Scientist: The target is an archaeal DUF1922 domain-containing protein: MTEKERFWIIKCPRCHTHQIADSRNKSKTCSQCSRRFEILDLPILASAKDAREARAIVAELKMPRTTLSEPKVI

The starting antibody Fv, numbered sequentially along each chain, is: VH: QVQLVQSGAEVRKPGASTKVSCKASGYTFTDFLMHWVRQAPGQGLEWMGIIFPEDGDTTYAQKLQGRVTMTRDTSTSTVYMELSSLRSEDTAVYYCARPYGGDGGGGFTFGYWGQGTLVTVSS VL: QSVLTQPSSVSGTPGQRVTISCSGSSSNIDLNNVNWYQQLPGTAPKLLIYGDGKRPSGVPDRFSGSKSGTSASLAISGLQSEDEADYYCAALDDSLDAQVFGGGTKLTVL

Modelled complex:
């Protein structure tokens, strides 16, 4: 089943910041760099049915990816 | 210290144009975008648009599209807002504003404001 | 008629805690950061709260902001006479593709 969810997680094509777009809109102003861009044809990285879920997804994507440091081999 | 110093008050007749300047100092001019916001007497704030001094790109509020033009001069660190075909409802104080630049704020945190320029449109 | 709804006025006495509400929608407050501005009579607005609840340098911690769903709130504790001003909430609106402001709230300190 491929029902369209209302909120899409995308990247700004200019500054690459993850953000939430409303799938009903044609354009968005980037929350980071303030450039306006068209949503059409952008990769949809994830989707959510409500804004709370969408914010949680974006927060996880923005977290630094950290692996535990391995001990140095002497 | 960030400063935004605007040009002086103007009186215009309906149908004329006005051009307000905003001279920036205390930071690297091309590193930050500039907003314009206006406030009619006794009323609230209305966003007009953005200019990006680095490349001159602009975005205008839909209501003002076709009447507003924003430009910049990087050699003088100055932005300009020109509003044409003036009407009495364009009477307002016009402000330039720059983003705060704090962590997590983005470009729509109006952290620094010019002193304002009163434009009066009357016959 | 503003996109974001604020009470037209609130009042309090020195030392009290007051709150100013800001009601929006899924097109603005729900998705985007809420900022608050203070405007003293005859002056330019001043950034008071950004990023839903962060304070810029120089803003006392008795000012705080919060957000839940489509609503935001500015709280002022330890109210002082110099807090008498107009207060505006603001957010990007994704439908209008524009910054929107509340209509403003006049705070009177009695």
């Amino acid at each position: 089943m491929t029902e369209k969810e209302r909120f899409w997680i995308i990247k700004c094509p200019r500054c690459h910041t993850h953000q939430i777009a409303d799938s009903r809109n044609k354009s968005k102003t980037c929350s980071q760099c303030s450039r306006r861009f068209e949503i059409l044809d952008l990769p949809i990285l994830a989707s959510a049915k409500d804004a709370r879920e969408a914010r949680a997804i974006v927060a996880e994507l923005k977290m630094p990816r950290t692996t535990l440091s391995e001990p140095k081999v002497i | 210290q960030v400063q935004l110093v605007q040009s002086g008050a103007e009186v215009r007749k309906p149908g004329a144009s006005t051009k307000v300047s905003c001279k920036a100092s205390g930071y690297t001019f091309t590193d930050f975008l500039m907003h314009w916001v206006r406030q009619a007497p006794g009323q609230g704030l209305e966003w007009m648009g953005i200019i990006f001094p680095e490349d001159g790109d602009t975005t205008y509020a839909q209501k003002l599209q076709g009447r507003v033009t924003m430009t910049r001069d990087t050699s003088t660190s100055t932005v300009y807002m020109e509003l044409s075909s003036l009407r009495s409802e364009d009477t307002a104080v016009y402000y330039c504003a720059r983003p705060y630049g704090g962590d997590g704020g983005g470009g729509f945190t109006f952290g620094y404001w010019g002193q304002g320029t009163l434009v009066t449109v009357s016959s | 008629q503003s996109v974001l709804t604020q009470p037209s006025s609130v009042s309090g006495t020195p030392g009290q805690r007051v709150t100013i509400s800001c009601s929006g929608s899924s097109s603005n407050i729900d998705l985007n950061n809420v900022n608050w501005y203070q405007q003293l009579p005859g002056t330019a607005p001043k950034l008071l709260i950004y990023g839903d609840g962060k304070r810029p340098s120089g803003v006392p911690d008795r000012f705080s902001g919060s957000k839940s769903g489509t609503s935001a709130s500015l709280a002022i504790s330890g109210l002082q006479s110099e807090d008498e001003a107009d207060y505006y909430c603001a957010a990007l609106d994704d439908s209008l593709d524009a910054q929107v402001f509340g209509g403003g709230t006049k705070l009177t300190v009695l």

All structures and binding effects here are computed, and none has been tested experimentally.

What does light-chain L92→P do?

Colleague: It makes a poorer predicted binder. L92 only grazes target T29, and proline makes no lasting contact. Despite gains elsewhere, light-chain D97 loses its hydrogen bond to target S27, and heavy-chain T59 leaves target R36. Proline may constrain the CDR-L3 loop unfavorably.

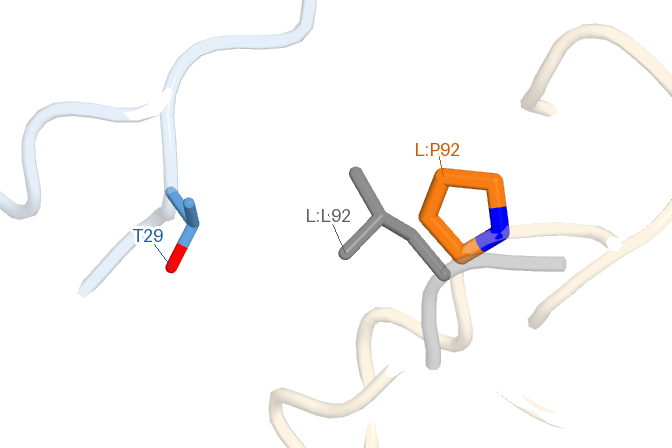
Light-chain L92→P near target T29, with the old side chain gray, the new one orange and target residues blue. Here and below, any dashes link polar atoms that lie close in one sampled model; the description keeps to bonds found in a majority of the models.

Scientist: What about heavy-chain F52→Q/light-chain S26→A?

Colleague: Predicted binding is sharply reduced, and the complex cannot be modeled reliably. F52 lies against target S34 and R35, while S26 hydrogen-bonds to target R6. Losing either the aromatic surface or the hydroxyl could be responsible.

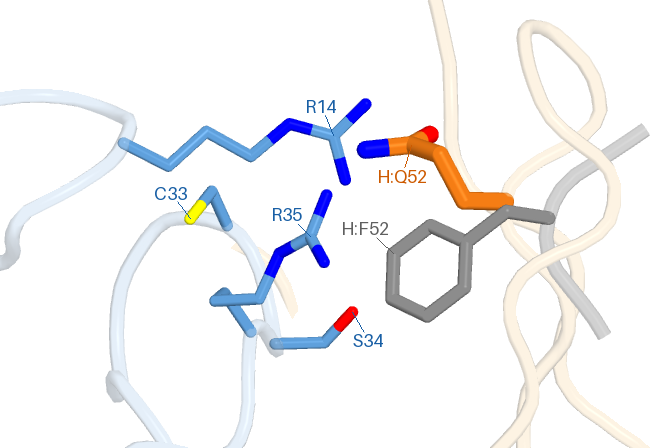
Heavy-chain F52→Q with target R14, C33, S34 and R35.

Scientist: And lengthening an acid, with light-chain D97→E?

Colleague: Predicted binding is essentially unchanged. Glutamate keeps the salt bridge to target R36 and the hydrogen bond to S27, but gives up aspartate's bonds to target T29. New heavy-chain contacts with target R35 and Q32 may compensate. The starting antibody remains the best design so far.

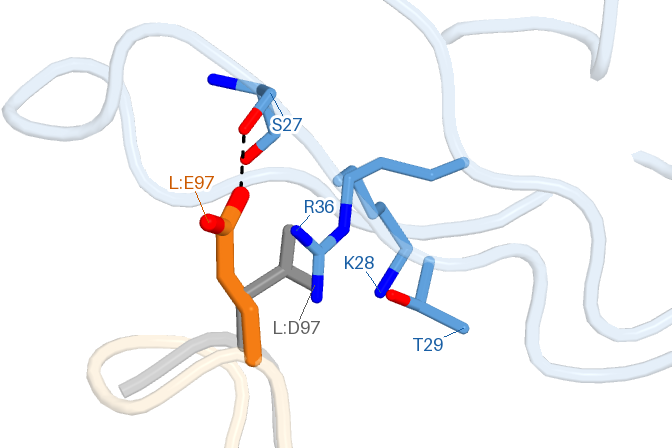
Light-chain D97→E with target S27, K28, T29 and R36.

Scientist: How does heavy-chain D55→S/light-chain S95→D fare?

Colleague: This variant is a much poorer predicted binder, with no dependable placement on the target. D55, in CDR-H2, forms salt bridges with target R14 and R35, which serine cannot do. S95 only brushes target N25. The lost charge is a plausible cause, though the swaps aren't separated.

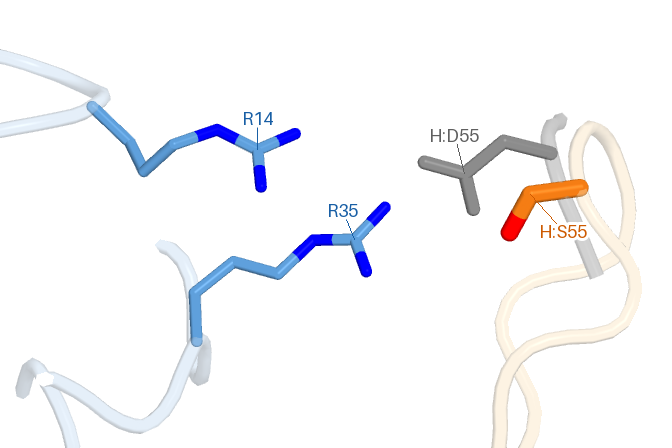
Heavy-chain D55→S with target R14 and R35.

Scientist: Suppose we take heavy-chain G107→L/light-chain D30→R?

Colleague: Predicted binding is greatly reduced, and the modeled arrangement is uncertain. D30 pairs with R55 on a target helix, so arginine would bring like charges together. G107 sits lightly against target S31, Q32 and S34, where leucine might not fit. Either could do the damage.

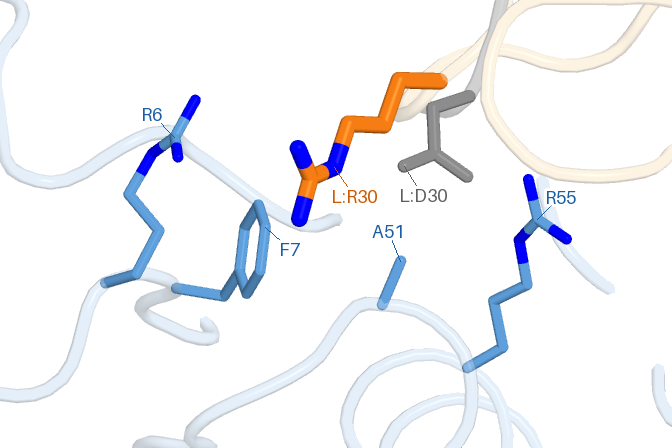
Light-chain D30→R with target R6, F7, A51 and R55.

Scientist: What happens with heavy-chain D55→N alone?

Colleague: It gives a far poorer predicted binder, again without a trustworthy complex. Asparagine is nearly aspartate's shape but neutral, so it cannot form the salt bridges to target R14 and R35. That suggests the charge itself matters here.

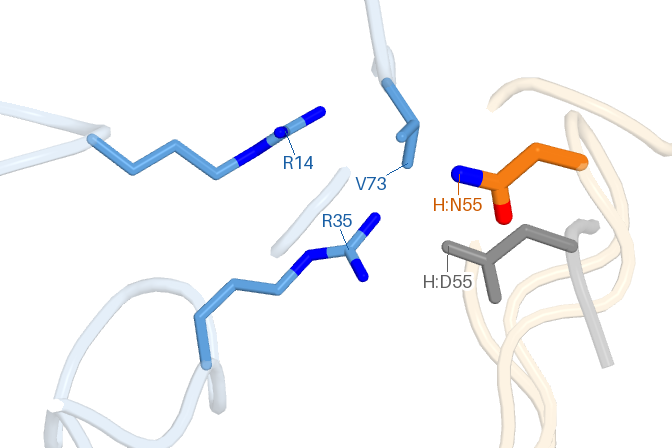
Heavy-chain D55→N with target R14, R35 and V73.

Scientist: And heavy-chain G106→T/G107→S, in CDR-H3?

Colleague: Predicted binding is reduced. Both glycines only skim the target around S31 and Q32. Threonine now rests against target Q32, while serine hydrogen-bonds to target Q32 and S34 and touches C33. But the antibody shifts on the target. The added contacts don't explain the decline; perhaps the loop needs glycine's flexibility.

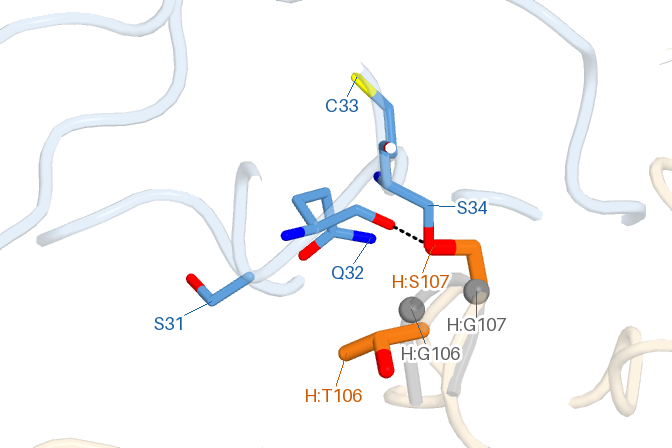
Heavy-chain G106→T/G107→S with target S31, Q32, C33 and S34, the old binder overlaid on the new pose.

Scientist: What does light-chain D97→N give?

Colleague: A better predicted binder, and it becomes the best design so far. Asparagine gives up the salt bridge to target R36, but keeps the hydrogen bonds to target S27, T29 and R36 and adds contact with K28. This position appears to value hydrogen bonding along the target strands over charge. An amide can both donate and accept, and is generally easier to bury than a carboxylate.

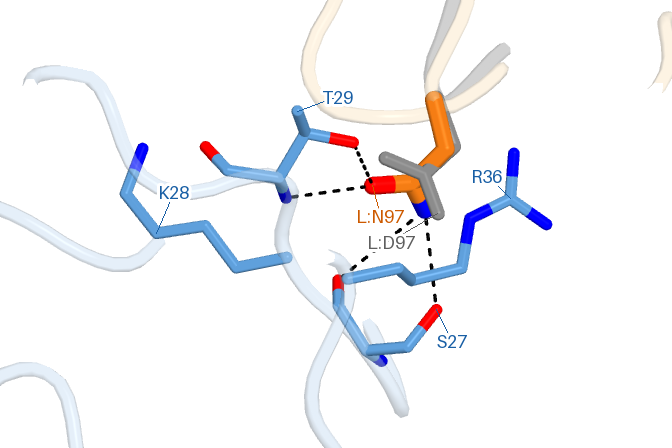
Light-chain D97→N with target S27, K28, T29 and R36.

Scientist: Building on that, how about heavy-chain L33→D/light-chain D30→E?

Colleague: Predicted binding is improved, and both swaps are carried forward. L33 hardly reaches target C33 and S34, whereas aspartate hydrogen-bonds to S34. E30 keeps the salt bridge and backbone hydrogen bond to target R55, and its longer side chain also meets target A51. Heavy-chain E54 gains a salt bridge to target R14 too. Either swap could account for the gain.

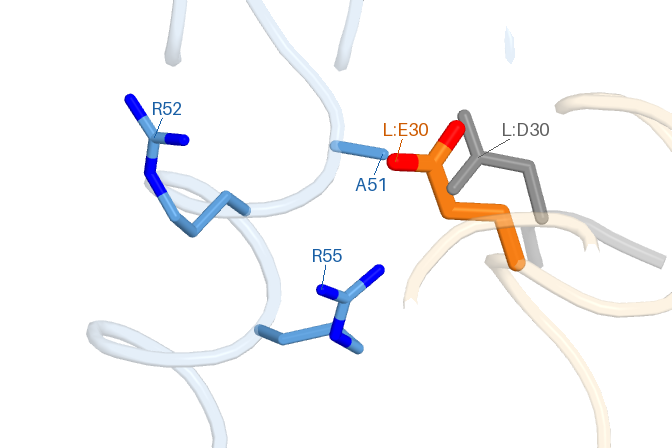
Light-chain D30→E with target A51, R52 and R55.

Scientist: What comes of heavy-chain F52→W/D55→S?

Colleague: The variant is a poorer predicted binder than the best design so far. Tryptophan covers target S34 and R35 as phenylalanine does. Serine, though, trades the salt bridge to R35 for a faint contact, and neighboring heavy-chain E54 loses its bridges to target R14 and R35. The complex can still be modeled this time, but the decline fits the other variants that remove the charge of D55. Tryptophan's own effect is unresolved.

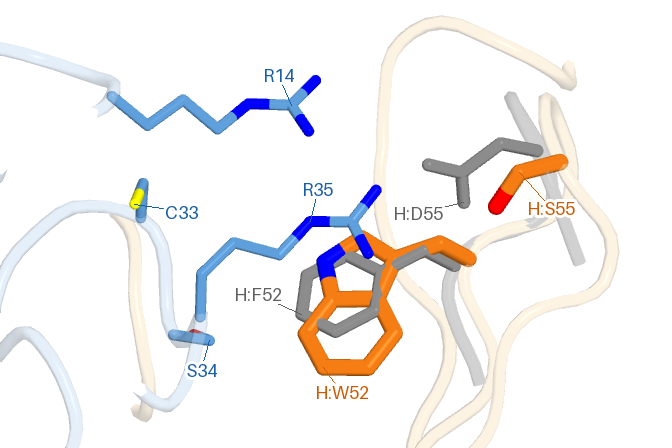
Heavy-chain F52→W/D55→S with target R14, C33, S34 and R35.

Scientist: And heavy-chain Y100→R/light-chain S26→D?

Colleague: Together they make a better predicted binder, so both stay. D26 turns serine's hydrogen bond with target R6 into a salt bridge, and the heavy-chain G107 backbone gains a hydrogen bond to the backbone of target S31. Neither Y100 nor R100 holds a lasting target contact. The new charge pair is the more visible explanation, but R100 could act indirectly.

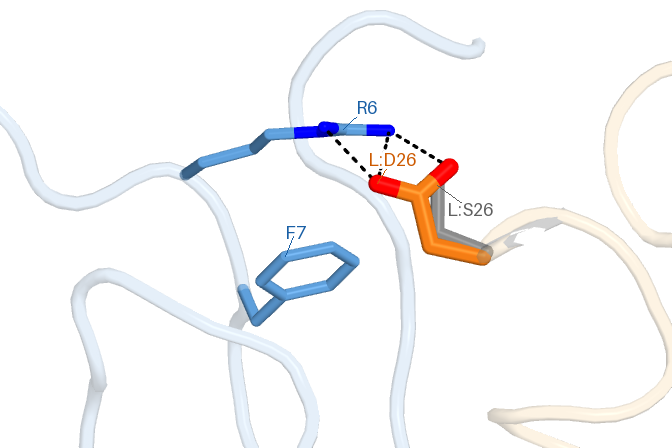
Light-chain S26→D with target R6 and F7.

Scientist: Does heavy-chain D57→E change anything?

Colleague: Predicted binding stays about level, and the swap isn't kept. The longer acid reaches target R14 as well as its existing partner, R35, but heavy-chain E54 loses its bridge to R14. The acids seem simply to exchange a partner.

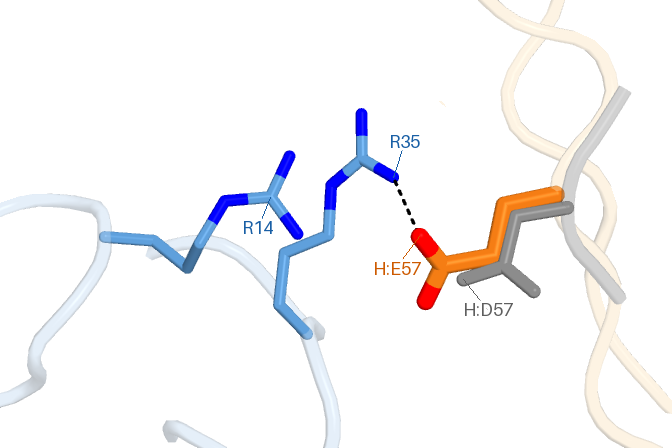
Heavy-chain D57→E with target R14 and R35.

Scientist: What about heavy-chain F108→N?

Colleague: There is little change in predicted binding. The ring lies against target T29 and S34, while asparagine only grazes S34. Heavy-chain D33 also loses its bond to S34, and light-chain N97 gains contact with target K28. The contacts don't readily explain this tolerance. F108 stays, though it appears dispensable.

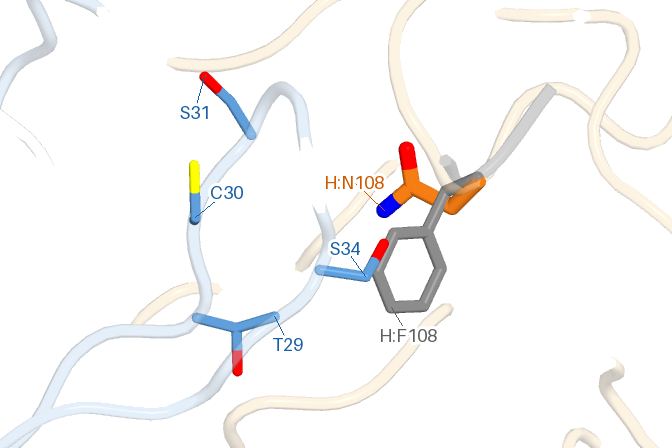
Heavy-chain F108→N with target T29, C30, S31 and S34.

Scientist: How do the aromatics in light-chain E30→Y/N97→W fare?

Colleague: Predicted binding is heavily reduced. Tyrosine contacts target F7 and A51 but forfeits the salt bridge to R55. Tryptophan still reaches target S27 and R36, yet loses the hydrogen bonds to T29 and R36. The added bulk seems a bad trade for those polar contacts, though neither swap can be singled out.

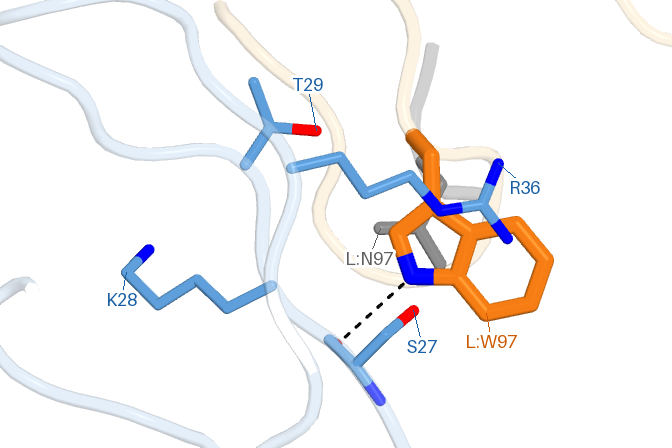
Light-chain N97→W with target S27, K28, T29 and R36.

Scientist: And light-chain D94→N?

Colleague: It is a better predicted binder, and the swap is kept. The salt bridge to target K28 goes, but asparagine still lies against that lysine, keeps the backbone hydrogen bond to target N25, and adds one to the backbone of target I20. Its amide can donate to a backbone carbonyl, which aspartate cannot. Light-chain S27 and S95 also gain bonds to target R6 and D22, respectively, while light-chain N97 loses those to the side chains of target S27 and T29. The benefit may therefore involve the loops resettling.

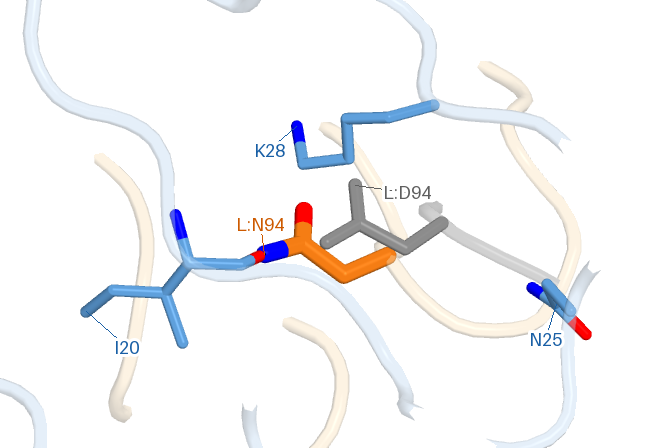
Light-chain D94→N with target I20, N25 and K28.

Scientist: Which design is best overall?

Colleague: That one, which carries heavy-chain L33→D/Y100→R and light-chain S26→D/D30→E/D94→N/D97→N. It is a far better predicted binder than the start, with a confidently modeled interface. Its sequence is: VH: QVQLVQSGAEVRKPGASTKVSCKASGYTFTDFDMHWVRQAPGQGLEWMGIIFPEDGDTTYAQKLQGRVTMTRDTSTSTVYMELSSLRSEDTAVYYCARPRGGDGGGGFTFGYWGQGTLVTVSS VL: QSVLTQPSSVSGTPGQRVTISCSGSDSNIELNNVNWYQQLPGTAPKLLIYGDGKRPSGVPDRFSGSKSGTSASLAISGLQSEDEADYYCAALDNSLNAQVFGGGTKLTVL

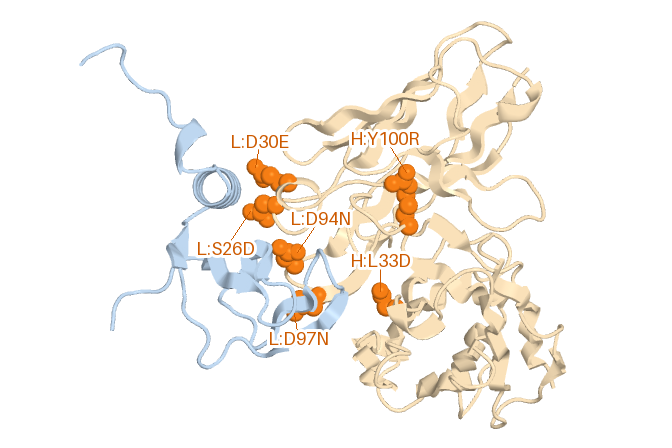
The whole final complex, with the target pale blue, the binder pale orange and side chains that differ from the start as orange spheres.

Scientist: So what does this target want from a binder?

Colleague: The predictions favor acids facing several of its arginines. Heavy-chain E54, D55 and D57 gather around target R35, with E54 also reaching R14, and D55 has the clearest evidence behind it. Light-chain D26 and E30 meet target R6 and R55, though both arrive in paired swaps.

In CDR-L3, the predictions favor neutral amides. Light-chain N94 and N97 hydrogen-bond to the target backbone, and each outperforms aspartate despite surrendering a salt bridge.

Around these, the favored design has aromatic heavy-chain F52 against target S34 and R35, heavy-chain D33 bonding to S34, and hydrophobic light-chain L31 against target F7, I20 and A51. Heavy-chain positions 57 and 108 allow some latitude.

The predictions argue against neutralizing heavy-chain D55 or placing proline at light-chain 92. With less certainty, since the swaps come in pairs, they also disfavor enlarging heavy-chain G106 and G107, removing the acid at light-chain 30, and putting a bulky aromatic at light-chain 97.